Side-chain replacements in a minibinder for an archaeal CBS domain protein

The target is a CBS domain-containing protein from Archaea.

Target sequence: MKVKDLMTRNVVSIKPDESLGDVVVKFMENKISGAPVLDDEKVVGIISKADILNMNYLKKVSERVVSDVMSRHVVTVDPESSIERAARLMVNRNINRLPVVEEKKLIGIVARGDLVKALAGEKNTY

Starting binder sequence: SKVKEKLEMVDKVLEEVAKKYGIPVDEDARIYIRIMALDYGEDPTEEEVKEIIEEVFEEIKKEQ

Predicted structure:
């Protein structure tokens, strides 16, 4: 089974200058807990619920934008890669989500939960 | 929408608990509470939201 067989194709993406409050609403609306950050169609980061919670300090979240919080070391995967390789990347890099990139364009996202649900036969979420 | 209804319920419960604790509600509190509510799935109960907010406010009081 390949990453392209499992990935979510309608990827919710986020801009680096979005407010964290807007990001939280977007996560709730789309039932996701993390998303790639795109700048001019290029993947420049990834942001998750945990990134926002780790900021601590209820009093400063409203003063920050995505680029202040996002993980900049984005590991991506090719759509033709095996799901076993994607799983090894997640474990080895301690990450929960991989943007799927083909020819420098974001075409999907695969999450740890997608890998688990593929074994259980449930619908994908990320 | 369901998300709008959930956010309105979360905001309403936040105001009620904040009044009980004597803590003003600001934008930081709204953002933090909303992100924590994501852990309870699609339809958290009013009581579940109240428990989340009470835990947060107990932590705030400890830090003061």
């Amino acid at each position: 089974m390949k990453v392209k067989d499992l990935m979510t194709r309608n990827v919710v993406s986020i801009k680096p200058d979005e407010s964290l409050g807007d990001v939280v609403v977007k996560f709730m609306e789309n039932k996701i807990s993390g998303a790639p950050v795109l700048d001019d169609e290029k993947v420049v980061g990834i942001i998750s619920k945990a990134d926002i919670l780790n900021m601590n300090y209820l009093k400063k979240v409203s003063e920050r934008v995505v680029s202040d919080v996002m993980s900049r070391h984005v590991v991506t995967v090719d759509p033709e890669s095996s799901i076993e390789r994607a799983a090894r990347l997640m474990v080895n890099r301690n990450i929960n989500r991989l943007p799927v990139v083909e020819e420098k364009k974001l075409i999907g996202i695969v999450a740890r939960g997608d890998l688990v649900k593929a074994l259980a036969g449930e619908k994908n979420t990320y | 929408s369901k998300v709008k209804e959930k956010l309105e319920m979360v905001d309403k419960v936040l105001e009620e608990v904040a009044k009980k604790y004597g803590i003003p509600v600001d934008e930081d509190a709204r953002i933090y509470i909303r992100i924590m509510a994501l852990d309870y799935g699609e339809d958290p109960t009013e009581e579940e939201v109240k428990e989340i907010i009470e835990e947060v406010f107990e932590e705030i009081k400890k830090e003061q």

Every structure and every change in binding described here comes from computation, not from measurement.

What does D28S+I35A do? Both positions lie in the binder's second helix, and neither has assignable contacts, because the starting design cannot be placed reliably on the target.

Result: The pair is computed to be favorable and is carried forward. The binder now takes a defined position, with Ser28 against the target's Lys60 and Val61, hydrogen bonding to the Val61 and Ser62 backbone and the Ser62 side chain. Binder Ala35 rests on target Leu53. Removing charge at one position and bulk at the other may let the helix settle, though the effects cannot be separated.

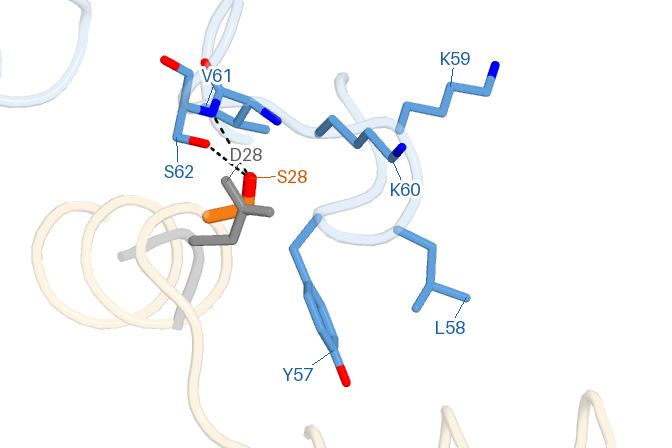
D28S beside target Lys60, Val61 and Ser62, with the old side chain gray, the new one orange and target residues blue. Each close-up shows one of several predicted models, with close polar atoms joined by dashes; the text follows the consensus of the predictions, so the two can differ.

How does S28F+I31V compare? It replaces that serine along with binder Ile31, which touches the target's Leu20, Gly21, Val61 and Ser62.

Result: The variant is predicted to destabilize the complex greatly, leaving no dependable binding mode, and is dropped. Phenylalanine lacks serine's hydroxyl and probably crowds the site, while valine may cover less surface.

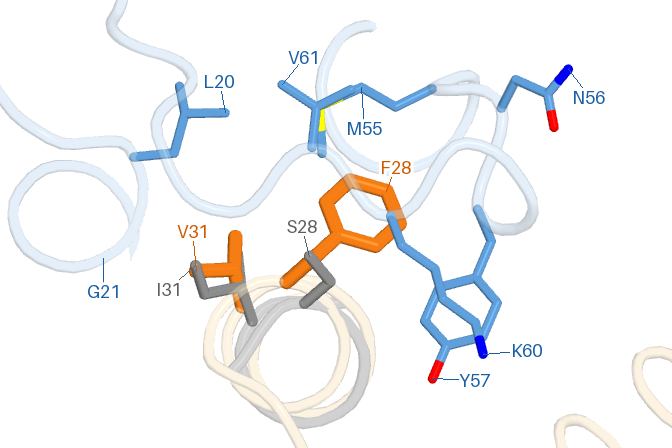
S28F+I31V near target Leu20, Gly21, Lys60 and Val61.

What about V3R+Y32L? Val3, in the binder's first helix, lies against target Met28 and Glu29, and Tyr32, in the second, against target Leu53 and Tyr57.

Result: This is computed to be strongly unfavorable and is not kept. The binder's placement becomes uncertain, perhaps through loss of the aromatic ring, a long charged chain beside the target's methionine, or both.

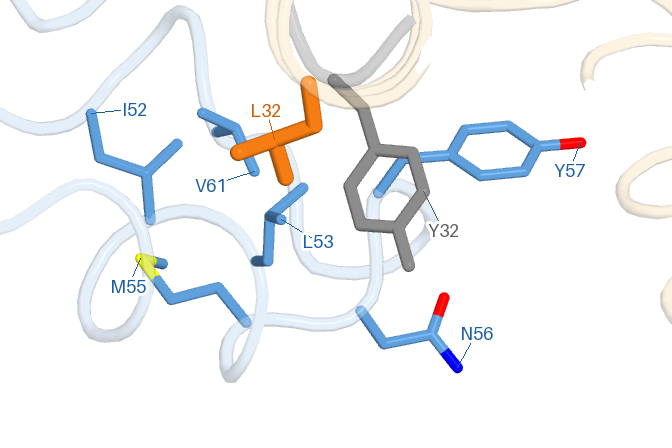
Y32L, overlaid on the earlier design's pose, with target Leu53, Asn56 and Tyr57.

What follows from S28Q+F57Y? Binder Ser28 hydrogen bonds to target Val61 and Ser62, while Phe57, in the binder's third helix, grazes target Tyr57.

Result: A large destabilization is predicted, with no clear docking, so the pair is discarded. Glutamine can form hydrogen bonds but may be too long to reproduce serine's. The added tyrosine hydroxyl could also contribute.

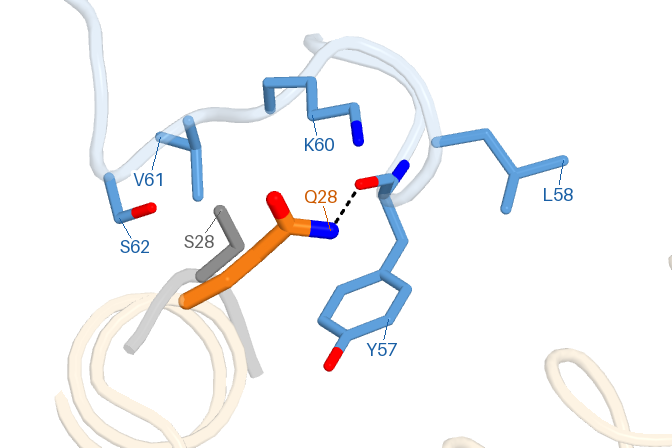
S28Q with target Lys60, Val61 and Ser62.

How does L7I+E63Q fare? In the binder, first-helix Leu7 contacts target Val25 and Met28, and third-helix Glu63 just reaches target Asn56.

Result: The variant is predicted to stabilize the complex and becomes the best design so far. Ile7 keeps only target Met28, and Gln63 brushes target Leu58. Binder Ala35 gains target Val24, while binder Ile31 leaves target Leu20. A small shift in seating is possible, but these contacts do not clearly explain the gain.

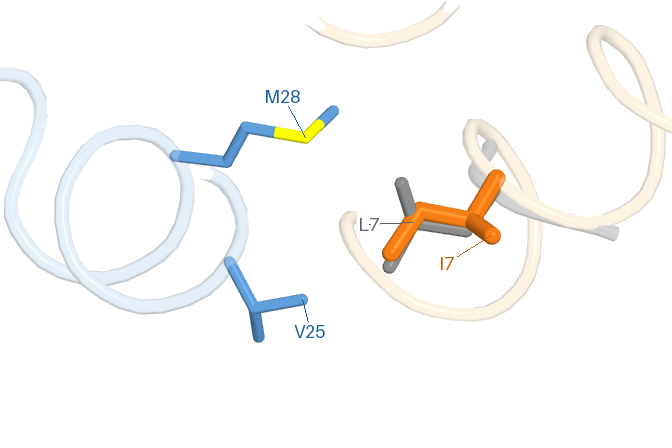
L7I beside target Val25 and Met28.

What happens with I31R+L38I+D39N, all in the second helix? Binder Ile31 covers target Gly21, Val61 and Ser62, Leu38 meets target Met28, and Asp39 forms a salt bridge with target Lys49.

Result: The set is computed to be highly unfavorable, gives no settled complex and is left behind. Arginine probably fits poorly where isoleucine lay close against the target, and neutral asparagine cannot keep the salt bridge.

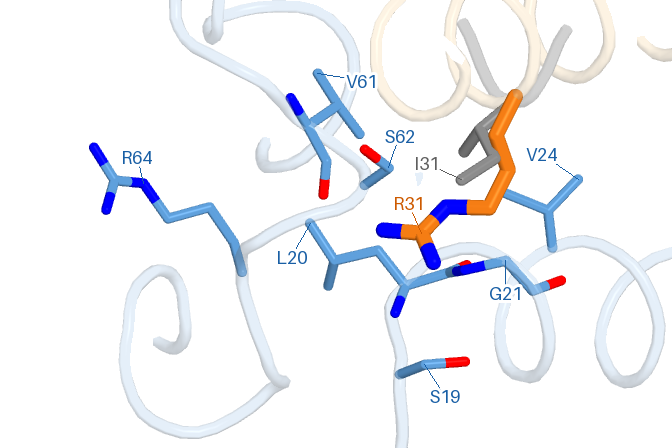
I31R, overlaid on the earlier design's pose, with target Gly21, Val61 and Ser62.

And S28N+I31F? The binder's Ser28 and Ile31 both meet target Val61 and Ser62, the serine supplying hydrogen bonds and the isoleucine nonpolar contact.

Result: These replacements are predicted to destabilize the complex severely and are not adopted. No reliable arrangement emerges, possibly because two larger side chains crowd the same stretch of target.

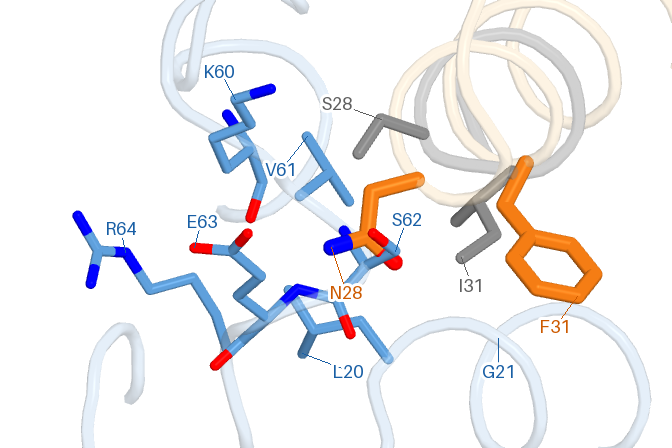
S28N+I31F, overlaid on the earlier design's pose, with target Gly21, Lys60, Val61 and Ser62.

What is the effect of I7F+D39Y? Binder Ile7 touches target Met28, and binder Asp39 pairs with target Lys49.

Result: The change is computed to be very unfavorable and is dropped. Phe7 lies on target Val24 and Val25 instead of Met28, and Tyr39 trades the salt bridge for contact with target Leu53. Binder Ala35 loses target Val24, suggesting that the rings disturb the fit of the second helix.

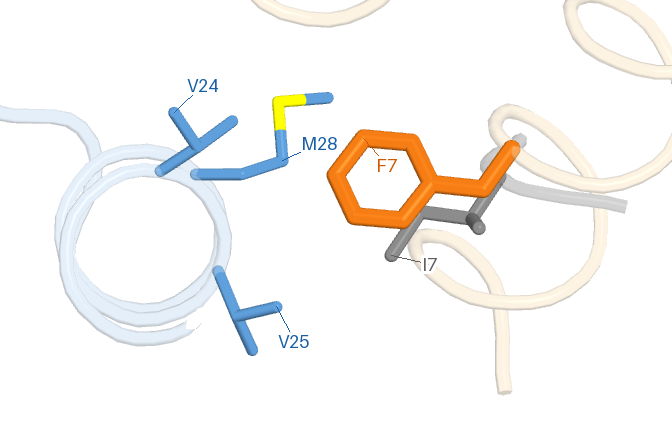
I7F with target Val24, Val25 and Met28.

What does E27R+Y32L bring? In the binder's second helix, Glu27 rests on target Ser62, and Tyr32 on target Leu53 and Tyr57.

Result: The prediction is a large destabilization with no trustworthy placement, and the pair is set aside. Y32L has now fared badly with different partners, which points toward the lost tyrosine without isolating it.

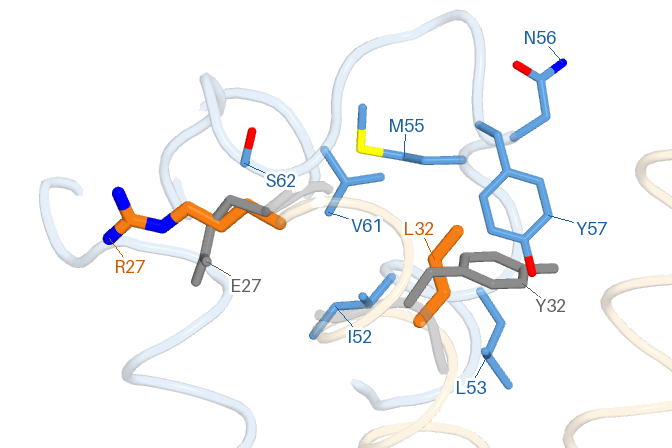
E27R+Y32L near target Leu53, Tyr57 and Ser62.

How does Y32W+L38I+E42N compare? Binder Tyr32 contacts target Leu53 and Tyr57, Leu38 contacts target Met28, and Glu42, in a binder loop, makes a salt bridge with target Lys31.

Result: The variant is computed to be about neutral, so the best design so far stands. Trp32 keeps tyrosine's partners, adds target Asn56 and hydrogen bonds to the target's Leu53 backbone. Ile38 touches target Phe27 and Met28, its backbone bonding to target Lys49, and binder Tyr40 hydrogen bonds to target Ser33. These gains may be offset by the loss of the salt bridges to target Lys31 and Lys49 and of binder Ala35's packing.

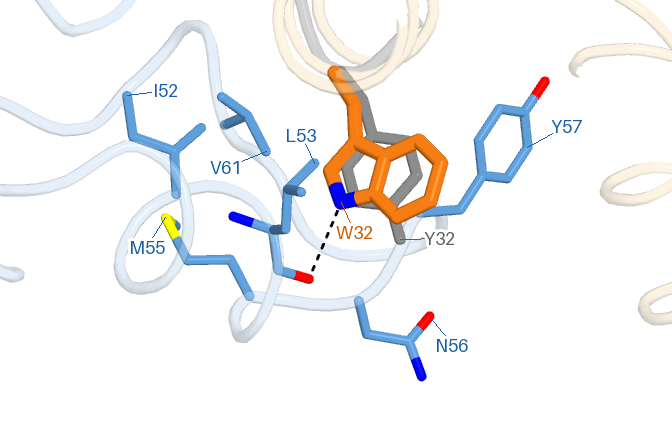
Y32W with target Leu53, Asn56 and Tyr57.

What about I31N+Y32K+I60K? Binder Ile31 sits on target Gly21, Val61 and Ser62, Tyr32 on target Leu53 and Tyr57, and third-helix Ile60 on that same target tyrosine.

Result: This is predicted to be heavily destabilizing and is discarded. The binder finds no definite position, plausibly because polar and charged groups replace much of its hydrophobic face.

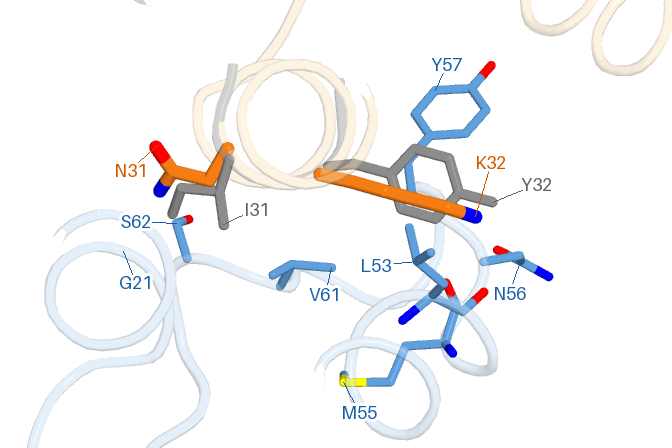
I31N+Y32K, overlaid on the earlier design's pose, with target Gly21, Leu53, Tyr57 and Val61.

What comes of shortening two side chains with L38S+E42D? Binder Leu38 leans on target Met28, and Glu42 both touches and pairs with target Lys31.

Result: The pair is computed to be favorable and is kept. Ser38 still reaches target Met28 and adds a hydrogen bond to target Lys49, while Asp42 preserves the salt bridge. The new polar contact is a plausible source of the gain, although neither replacement is tested alone.

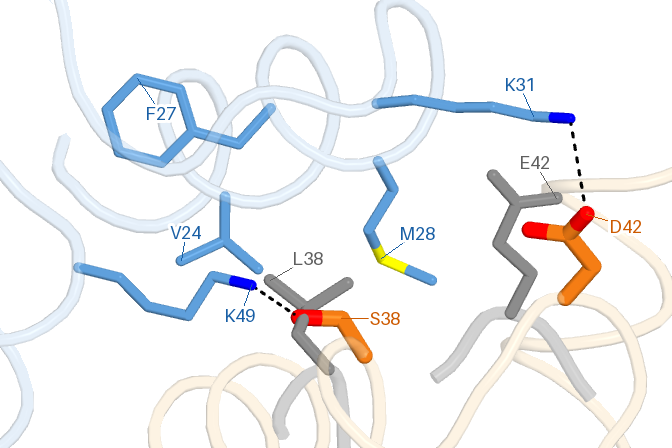
L38S+E42D with target Met28, Lys31 and Lys49.

How does E5R+M36A+I60V fare? The binder's first-helix Glu5 has no lasting target contact, second-helix Met36 touches target Leu53, and Ile60 touches target Tyr57.

Result: Together they are predicted to stabilize the complex, and all are carried forward. Arg5 finds no steady partner, Ala36 only skims target Leu53, and Val60 reaches target Leu58 as well as Tyr57. The backbone of binder Ser38 now bonds to target Lys49, while binder Asp39 leaves that lysine for target Leu53. The smaller side chains may allow a closer fit.

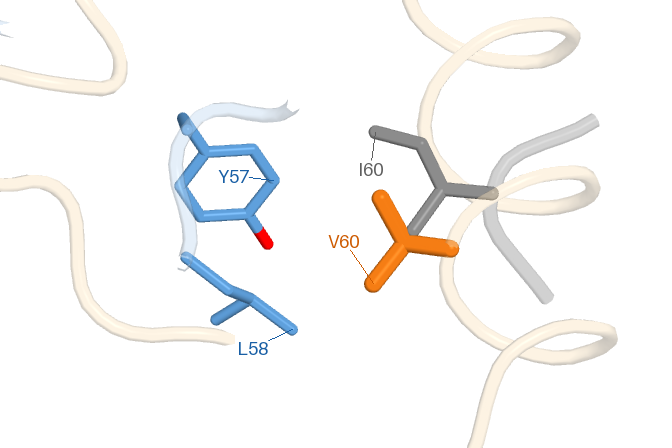
I60V beside target Tyr57 and Leu58.

What does Y32M+Q63R do? In the best design so far, Tyr32 hydrogen bonds to the target's Leu53 backbone besides touching Leu53 and Tyr57, and binder Gln63 hydrogen bonds to target Asn56.

Result: The variant is computed to be strongly unfavorable and is not kept. Met32 contacts target Ile52, Leu53 and Val61, and Arg63 holds nothing steadily. Binder Ala29 loses target Tyr57, and binder Ser38 loses target Met28 and its own backbone bond to Lys49. Salt bridges to target Lys31 and Lys49 return, but apparently cannot replace the lost hydrogen bonds and packing.

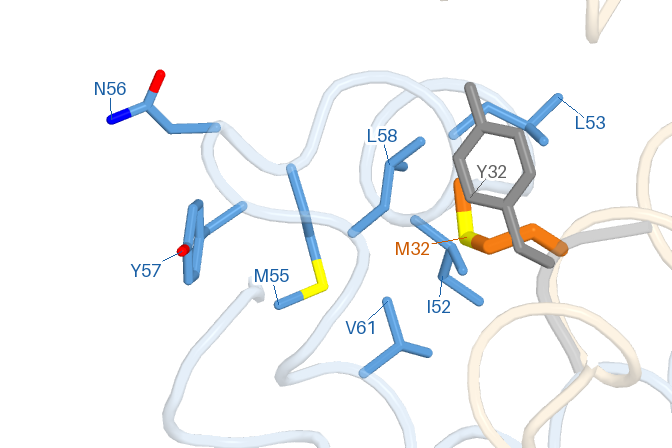
Y32M with target Ile52, Leu53, Tyr57 and Val61.

What happens with S28D+R30K+V60I? Binder Ser28 sits at target Lys60, Val61 and Ser62, second-helix Arg30 has no steady partner, and Val60 touches target Tyr57 and Leu58.

Result: The set is predicted to destabilize the complex and is dropped. Asp28 keeps serine's hydrogen bonds but not its packing on target Val61, and Ile60 loses target Leu58. Binder Ser38 leaves target Met28, and Asp39 swaps target Leu53 for Lys49. Poorer packing seems the likely cost. Since the binder still docks with Asp28, that residue alone may not explain the starting design's uncertain placement.

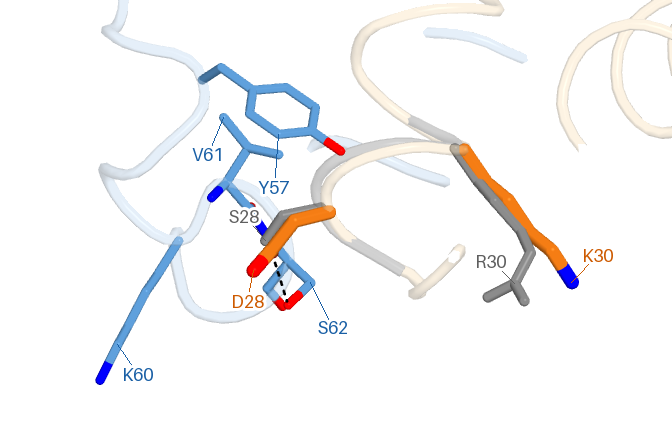
S28D+R30K with target Lys60, Val61 and Ser62.

And K2E+V3T+Y32L? The binder's first-helix Lys2 makes no persistent contact, Val3 meets target Met28 and Glu29, and Tyr32 engages target Leu53 and Tyr57.

Result: A large unfavorable change is computed, and the variant is set aside. Glu2 stays unpaired, and Thr3 keeps only target Glu29. Leu32 touches target Ile52, Leu53, Tyr57, Leu58 and Val61 but lacks the backbone hydrogen bond, and binder Ser38 loses target Met28. Wider nonpolar contact and regained salt bridges appear not to compensate.

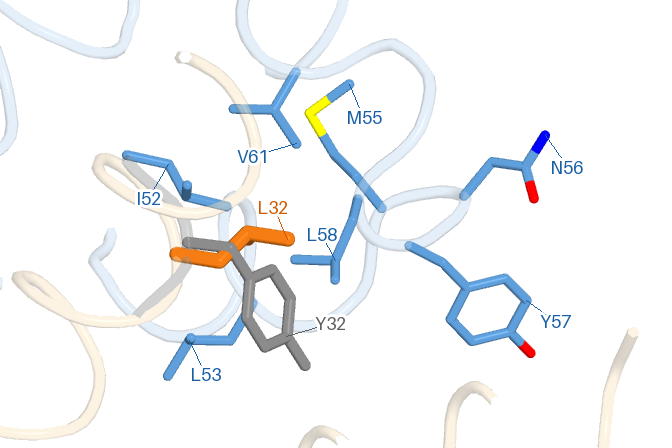
Y32L among target Ile52, Leu53, Tyr57, Leu58 and Val61.

How does Y32L+D39Q compare? Binder Tyr32 and Asp39 both touch target Leu53, the tyrosine also bonding to its backbone and meeting target Tyr57.

Result: The pair is predicted to destabilize the complex greatly and is not adopted. Leu32 contacts target Ile52, Tyr57 and Val61 but not Leu53, and binder Ser38 again loses target Met28. Gln39 keeps aspartate's contact, so the missing tyrosine is the likelier cause.

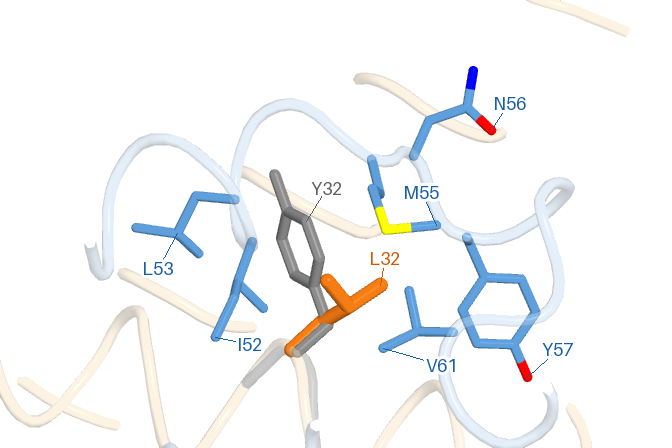
Y32L with target Ile52, Leu53, Tyr57 and Val61.

The best design overall carries E5R+L7I+D28S+I35A+M36A+L38S+E42D+I60V+E63Q. It is computed to be far more favorable than the start, with a confidently predicted interface.

Final binder sequence: SKVKRKIEMVDKVLEEVAKKYGIPVDESARIYIRAAASDYGDDPTEEEVKEIIEEVFEEVKKQQ

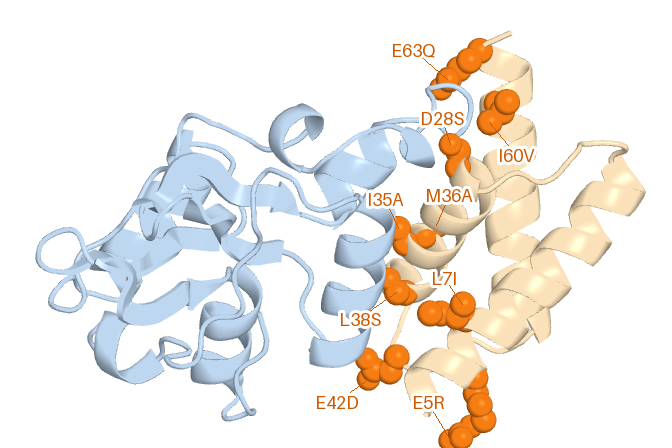
The final complex, with the target pale blue, the binder pale orange and side chains that differ from the start as orange spheres.

What, then, does this target want? The predictions favor an interface carried by the binder's second helix. Position 28 suits a small hydrogen-bonding serine against target Val61 and Ser62, with nonpolar Ile31 alongside. Position 32 suits an aromatic ring that meets target Tyr57 and can donate a hydrogen bond to the Leu53 backbone, meaning tyrosine or possibly tryptophan. Small binder residues follow: Ala35 and Ala36 near target Leu53, and Ser38 bonding to target Lys49. On the flanks, compact hydrophobic side chains are favored, with binder Val3 and Ile7 on target Met28 and Val60 on target Tyr57 and Leu58. Binder Phe57 also meets that tyrosine, and Gln63 bonds to target Asn56.

The predictions disfavor variants with larger residues at binder position 28, substitutes for Ile31, nonaromatic residues at 32, or rings at 7 and 39 together, and salt bridges appear less valuable than close packing and backbone hydrogen bonds. Because every variant combines replacements, each single-position preference remains an inference.